Editing an antibody against a DUF1871 protein

A tryptophan on a helix, flanked by a histidine and a methionine, is the most distinctive residue of this site on a DUF1871 domain-containing protein from Gemmatimonadaceae. The binder is an antibody Fv. All structures and changes in binding described here are predicted, not measured.

Target sequence: MSDDDAHLIAAVSEVLFARWDPIGAKAMDPAWPRDEYEGYAASVLALVRANASDDVVAELLARIEDHWMGLTPSPLAGRIEVAAQLRAVVRQSRERHG

Starting antibody: VH: QVQLVQSGAEVKKPGASVKVSCKASGYTFIYYLMHWVRQAPGQGLEYMGWIQPYRDRTNYAQKFQGRVTMTRDTSISTVYMEVRRLRSDDTAVYYCATKRGRGTVWGQGTLVTVSS VL: DIVMTQSPSSLSASVGDRVTITCRASQNIFIMLHWYQHEPGKAPKLLIYAASYLGGGVTSRFSGSGSGTDFTLTISTLQPEDFATYYCLQYSEHPRTFGGGTKVDIK

In silico complex, binder last:
Amino acid sequence: MSDDDAHLIAAVSEVLFARWDPIGAKAMDPAWPRDEYEGYAASVLALVRANASDDVVAELLARIEDHWMGLTPSPLAGRIEVAAQLRAVVRQSRERHG
Amino acid sequence: QVQLVQSGAEVKKPGASVKVSCKASGYTFIYYLMHWVRQAPGQGLEYMGWIQPYRDRTNYAQKFQGRVTMTRDTSISTVYMEVRRLRSDDTAVYYCATKRGRGTVWGQGTLVTVSS
Amino acid sequence: DIVMTQSPSSLSASVGDRVTITCRASQNIFIMLHWYQHEPGKAPKLLIYAASYLGGGVTSRFSGSGSGTDFTLTISTLQPEDFATYYCLQYSEHPRTFGGGTKVDIK
Repeated sequence: MSDDDAHLIAAVSEVLFARWDPIGAKAMDPAWPRDEYEGYAASVLALVRANASDDVVAELLARIEDHWMGLTPSPLAGRIEVAAQLRAVVRQSRERHG
Repeated sequence: QVQLVQSGAEVKKPGASVKVSCKASGYTFIYYLMHWVRQAPGQGLEYMGWIQPYRDRTNYAQKFQGRVTMTRDTSISTVYMEVRRLRSDDTAVYYCATKRGRGTVWGQGTLVTVSS
Repeated sequence: DIVMTQSPSSLSASVGDRVTITCRASQNIFIMLHWYQHEPGKAPKLLIYAASYLGGGVTSRFSGSGSGTDFTLTISTLQPEDFATYYCLQYSEHPRTFGGGTKVDIK
């Protein structure tokens, strides 16, 4: 993993935990590790770097929920909001890091 | 530490059934998929399917539809994988596995031998 | 089911060699591909996830590349512990499917 990717992965992982959290880990245990969703961050980052729309990123989130976690996908509107936050955090992190 | 501990080796005759257990510890297992993978002697890894313990949802590879059943007992953090109507080509080491972050945790494997 | 065609099926190499293994998917899987290392008698080990990202605790001698249908695993400087069988796994569609494996033997 490149050093450029490490900080972007961490930023994406934090948004996935803070804003998405499809298993409800925060509510179950406030001390739950915040890197719970780090394993999905690479796929999300790849789409955001490719300038995928919020709808496309939201569809990836639904696939992770359904195919990788075995959950009924969360409502689209919520996933769209998470996608927008993912785009924003990647843009901000790249601008600071260069 | 996250661990997956499987039941011991089995020897079966053709036509019988086998049920392999996989006990999880060190994490809240009901929220994560449990995958099953097998490897026949001299062959590659073959994906069998998954169970989601929280909702008791399953998905099986087409080859195993109708012969494989995955179940769970959430009170003891255990999943089970049963293969019915065993054939000699079901002889394999069977693994349970779960993905955790940037890694995968695997059970130690269970050898199932099907012979006359 | 998505068919993963892995090549070569086996190769012989010496310590210090650069090794390249490929997988081709029967349809576009984006970057939804993992690489595993498997030694007989041990559980498989995740090396690369999402086509190019190192698994936890994996040495940087391993790298992955590709997207869409063509993927490559590279071992930059082969070490004695790298003699094993390597598998790709797609997770884009149900069911997940493995490639046929590549056995890397000592020359």

Antibody residues carry H: for the heavy chain or L: for the light chain, and target residues have no prefix. Numbering runs sequentially along each chain. Each trial edits the best design so far and is compared with it.

Trial 1. The starting antibody cannot be placed reliably on the target, so its contacts are unknown. What does H:Leu33Thr, in CDR-H1, do?

Prediction: Predicted affinity falls. The placement stays uncertain, leaving no contacts to explain why.

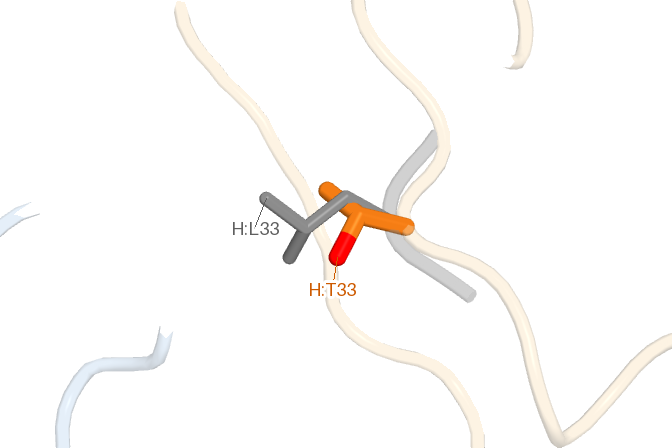
H:Leu33Thr, with the old binder laid onto the new pose, the old side chain gray and the new orange; target residues, blue in other close-ups, are too distant to draw. Each close-up shows one of several predicted models, with close polar atoms joined by dashes; the discussion ignores those that don't recur across predictions.

Trial 2. What happens when CDR-L3 takes L:Tyr91Met, L:His94Asn and L:Arg96Asn together?

Prediction: The predicted effect is negative. The complex is still unsettled, and no single edit can be blamed.

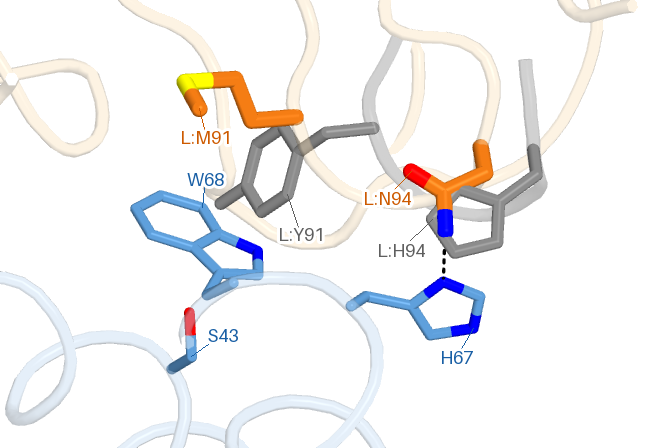
L:Tyr91Met and L:His94Asn with target Ser43, His67 and Trp68.

Trial 3. H:Arg55Asn trades a long, positive side chain in CDR-H2 for a short amide. How does it fare?

Prediction: Predicted affinity rises sharply, and the edit is kept. The antibody now has a credible placement, with H:Asn55 hydrogen-bonding to the backbone of Gly70. A compact amide probably suits this target loop better than arginine does.

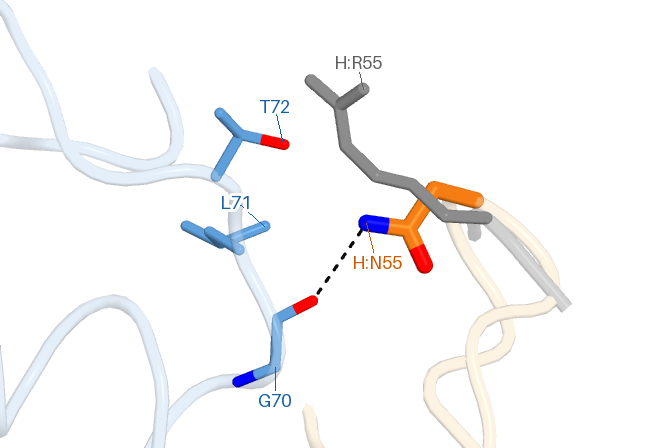
H:Arg55Asn with target Gly70, Leu71 and Thr72.

Trial 4. In CDR-L3, the backbone of L:Ser92 hydrogen-bonds to Arg63. What follows from L:Ser92Arg?

Prediction: Predicted affinity falls. The backbone keeps its bond and also reaches His67, but the new positive charge sits near Arg63, and repulsion likely outweighs that gain.

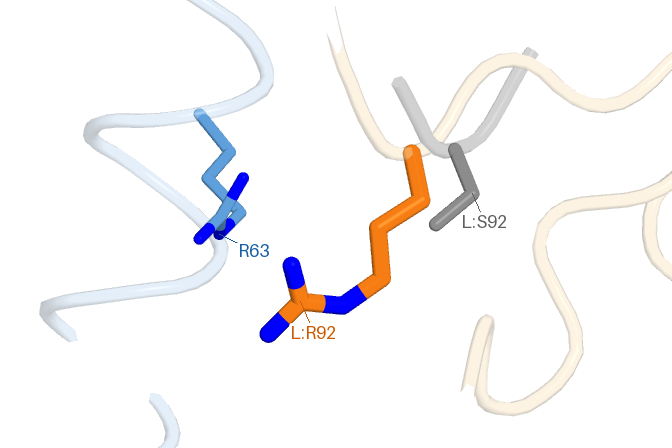
L:Ser92Arg with target Arg63.

Trial 5. H:Asn55 bonds to the Gly70 backbone. What if H:Asn55Ser shortens it?

Prediction: The predicted effect is negative. Serine makes the same bond, so the contacts do not explain the preference for asparagine.

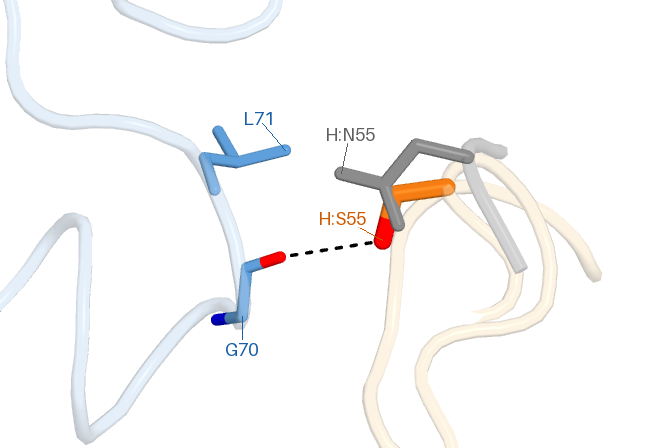
H:Asn55Ser with target Gly70 and Leu71.

Trial 6. L:Tyr53, in CDR-L2, rests against Met1, Ile9 and Ala42. How does L:Tyr53Val compare?

Prediction: Predicted affinity falls steeply, and the placement becomes unreliable. Valine is probably too short to span the nonpolar patch that the ring covers.

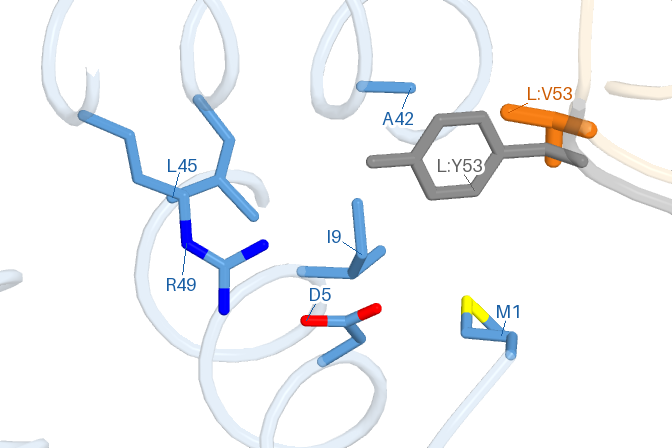
L:Tyr53Val with target residues including Met1, Ile9 and Ala42.

Trial 7. L:Tyr91 lies against Trp68 and bonds to it through the antibody backbone. What does L:Tyr91Met do alone?

Prediction: Its predicted effect is negative. Both contacts persist, and L:Arg96 gains a hydrogen bond to the Trp68 backbone, so the contacts offer no clear cause.

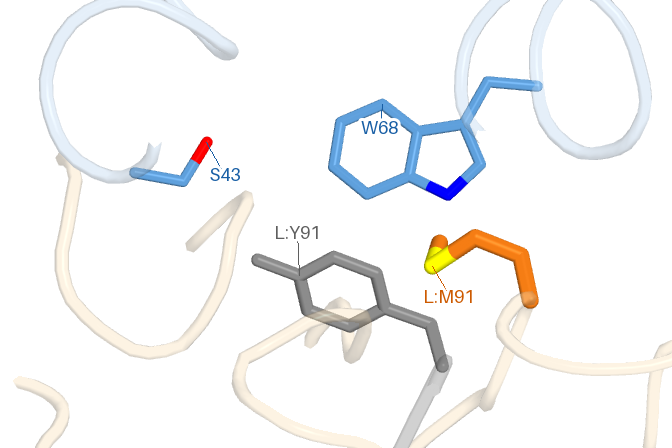
L:Tyr91Met with target Ser43 and Trp68.

Trial 8. In CDR-L1, L:Phe30 covers Ala46 and Leu47, while L:Ile31 meets Ala42. What comes of L:Phe30Leu with L:Ile31Met?

Prediction: Predicted affinity falls a long way. The leucine only grazes Leu47, and the methionine sits on Ala46 instead of Ala42. Both remain hydrophobic, which suggests that shape matters along this helix, though either edit could be responsible.

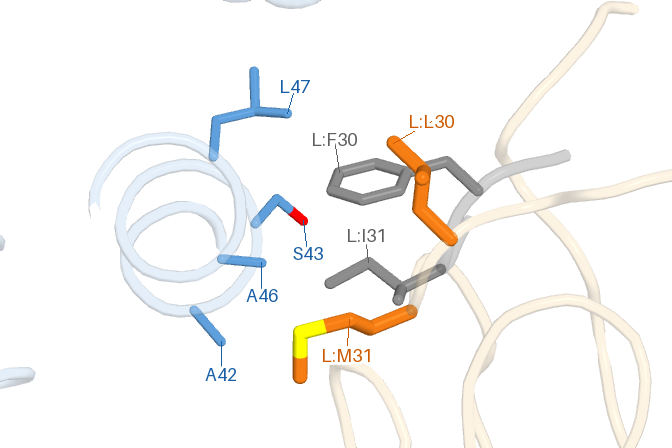
L:Phe30Leu and L:Ile31Met with target Ala42, Ser43, Ala46 and Leu47.

Trial 9. H:Gln52, in CDR-H2, hydrogen-bonds to the Met69 backbone and leans on Gly70. What is the effect of H:Gln52Leu?

Prediction: The predicted effect is strongly negative, and no dependable pose remains. Leucine's side chain cannot hydrogen-bond, so it may leave the target backbone without a polar partner.

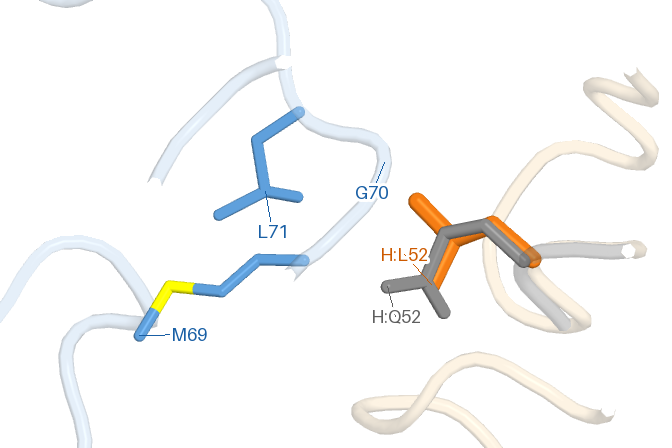
H:Gln52Leu, laid onto the earlier design's pose, with target Met69, Gly70 and Leu71.

Trial 10. L:Ser92 meets Arg63 through its backbone. How does L:Ser92His fare?

Prediction: Predicted affinity falls sharply. Histidine keeps the bond and presses against Arg63, while L:Phe30 loses Ala46. The larger side chain may disturb neighbouring packing.

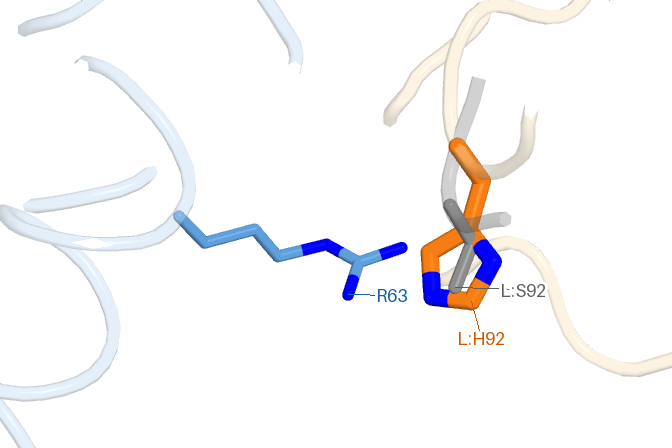
L:Ser92His with target Arg63.

Trial 11. L:Ile31 sits against Ala42. What happens when L:Ile31Val removes one carbon?

Prediction: There is a large negative predicted effect, and the pose becomes uncertain. The small alanine may need isoleucine's full reach for a close fit.

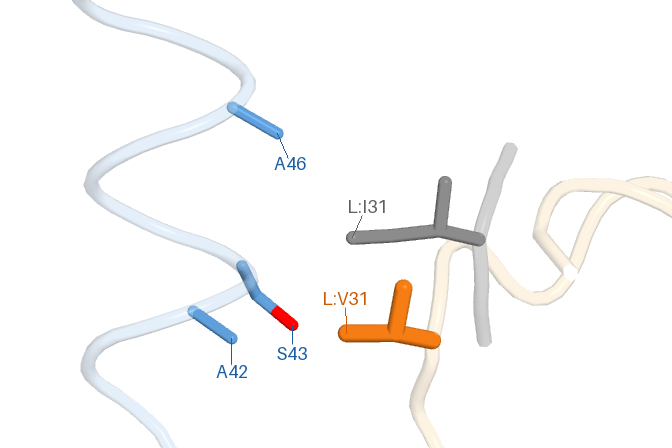
L:Ile31Val with target Ala42, Ser43 and Ala46.

Trial 12. H:Trp50, in CDR-H2, lies over Gly70, and L:Tyr91 contacts Trp68. What do H:Trp50Gln and L:Tyr91Asp do together?

Prediction: Predicted affinity falls. Both new residues merely brush Trp68, and the backbone bond from L:91 is gone. Looser packing is a plausible cause, but the edits cannot be judged separately.

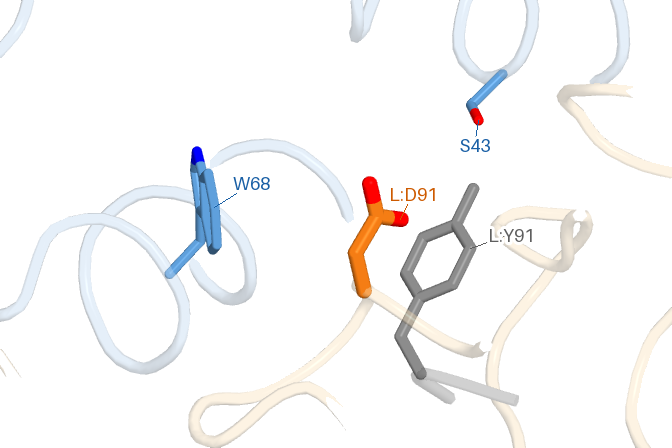
L:Tyr91Asp with target Ser43 and Trp68.

Trial 13. H:Tyr32, in CDR-H1, touches and hydrogen-bonds to Glu36, while L:Met32, in CDR-L1, contacts Ser43 and Trp68. What about H:Tyr32Arg with L:Met32Tyr?

Prediction: Predicted affinity rises, and both edits carry forward. H:Arg32 forms a salt bridge with Glu36, and L:Tyr32 keeps the methionine's partners. H:Lys99 gains contact with Tyr40 and the L:Ser92 backbone bonds to His67, although H:Arg57 loses its bond to the Leu71 backbone. Charge pairing, the ring's fit or both may help.

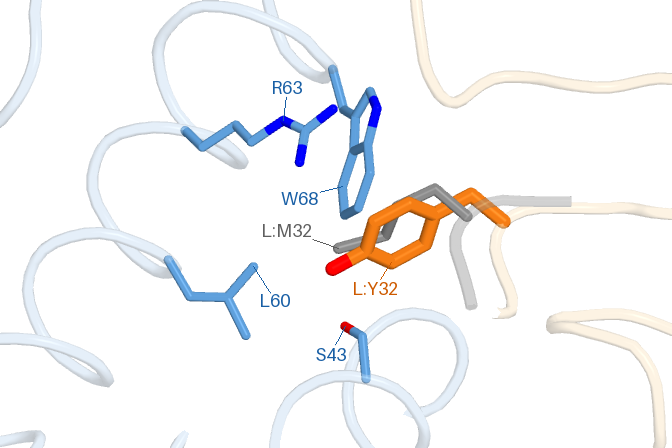
L:Met32Tyr with target Ser43, Leu60, Arg63 and Trp68.

Trial 14. H:Arg102, in CDR-H3, forms a salt bridge with Glu38. L:His94 rests on His67, bonding to its side chain and backbone. What follows from H:Arg102Thr with L:His94Lys?

Prediction: Predicted affinity is about unchanged, and neither edit is kept. Threonine still touches Glu38, and lysine stays against His67 while pairing with Asp66. The Glu38 bridge and hydrogen bonds to His67 are lost, but H:Arg57 regains Leu71 and L:Phe30 meets Leu47. Gains and losses may cancel.

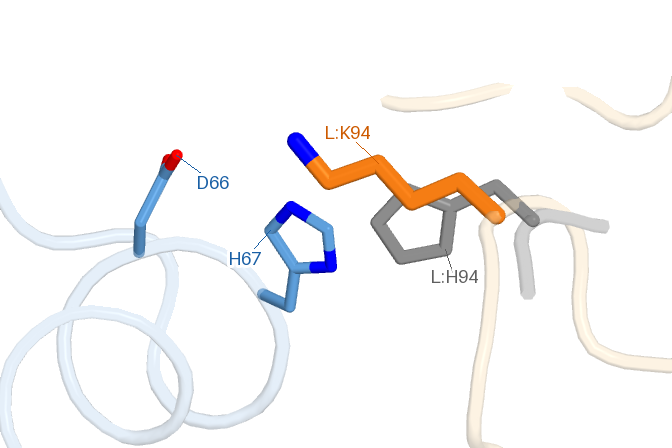
L:His94Lys with target Asp66 and His67.

Trial 15. The L:Ser92 backbone now bonds to Arg63 and His67. What does L:Ser92Asp do?

Prediction: The predicted effect is positive, giving a new best design so far. Aspartate keeps those bonds and takes over from L:Glu93 in a salt bridge with Arg63, while H:Arg100 gains a bridge to Asp35. Set beside the arginine and histidine variants, this suggests that a short, negative side chain suits the position.

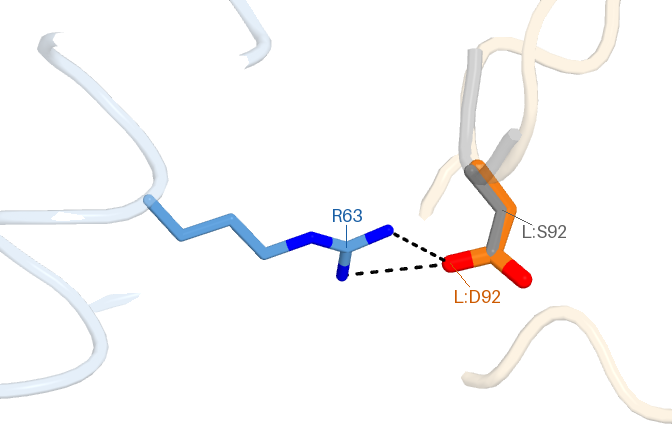
L:Ser92Asp with target Arg63.

Trial 16. H:Arg57, in CDR-H2, pairs with Asp66 and bonds to the Gly70 backbone. H:Tyr27, in CDR-H1, has no stable contact, and L:Glu93 skims His67. How do H:Tyr27Phe, H:Arg57Ile and L:Glu93Gln fare together?

Prediction: Predicted affinity falls. H:Phe27 and H:Arg32 reach Trp32, but H:Ile57 makes no lasting contact. Among other shifts, the bridge from H:Arg100 to Asp35 disappears. Losing the H:Arg57 contacts is a likely cost, though that edit is not tested alone.

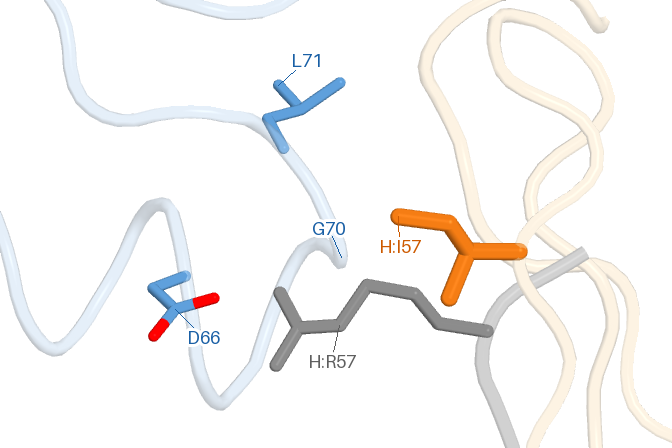
H:Arg57Ile with target Asp66, Gly70 and Leu71.

Trial 17. H:Arg32 pairs with Glu36, L:Tyr91 lies against Trp68, and L:Arg96 hardly reaches that tryptophan. What comes of H:Arg32Phe, L:Tyr91Asp and L:Arg96Tyr?

Prediction: Predicted affinity rises, and all three edits are kept. H:Phe32 nestles against Ile23, Trp32 and Glu36, while H:Arg100 takes over the Glu36 salt bridge. L:Asp91 stays against Trp68, adding a side-chain hydrogen bond to it and a backbone bond to His67. L:Tyr96 only grazes His67 and Trp68, and some packing is lost elsewhere, including that of H:Leu33 on Trp68. The new packing and bonds may outweigh those losses. L:Tyr91Asp also appears in the unfavorable trial 12, so its value may depend on its neighbours.

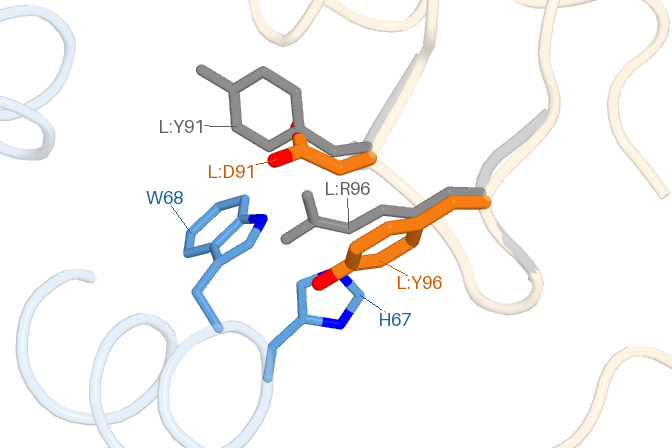
L:Tyr91Asp and L:Arg96Tyr with target His67 and Trp68.

The design from trial 17 is the best overall, with predicted affinity far above the start and a confidently modelled interface. It differs from the start by H:Tyr32Phe, H:Arg55Asn, L:Met32Tyr, L:Tyr91Asp, L:Ser92Asp and L:Arg96Tyr.

Final antibody: VH: QVQLVQSGAEVKKPGASVKVSCKASGYTFIYFLMHWVRQAPGQGLEYMGWIQPYNDRTNYAQKFQGRVTMTRDTSISTVYMEVRRLRSDDTAVYYCATKRGRGTVWGQGTLVTVSS VL: DIVMTQSPSSLSASVGDRVTITCRASQNIFIYLHWYQHEPGKAPKLLIYAASYLGGGVTSRFSGSGSGTDFTLTISTLQPEDFATYYCLQDDEHPYTFGGGTKVDIK

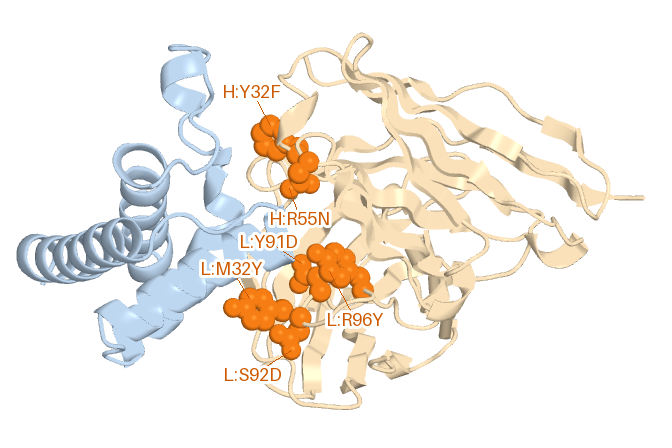
The whole final complex, with the target pale blue, the antibody pale orange and side chains that differ from the start as orange spheres.

Against this target, the predictions favor close hydrophobic packing around Ile9, Ala42 and Ala46, supplied by L:Tyr53, L:Ile31 and L:Phe30. They favor the amides H:Gln52 and H:Asn55 facing the backbone of Met69 and Gly70, and a short acid, L:Asp92, beside Arg63.

With less certainty, because the evidence comes from combined edits, they favor L:Tyr32 and L:Asp91 around Trp68, H:Trp50 over Gly70, and H:Phe32 against Ile23 and Trp32. In the best model, H:Arg57, H:Arg100 and H:Arg102 pair with Asp66, Glu36 and Glu38 respectively, and L:His94 bonds to His67, although H:102 and L:94 tolerate a joint change.

The predictions argue against shrinking L:31 or L:53 to valine, replacing the H:52 amide with a nonpolar side chain, and placing a bulky or positive residue at L:92.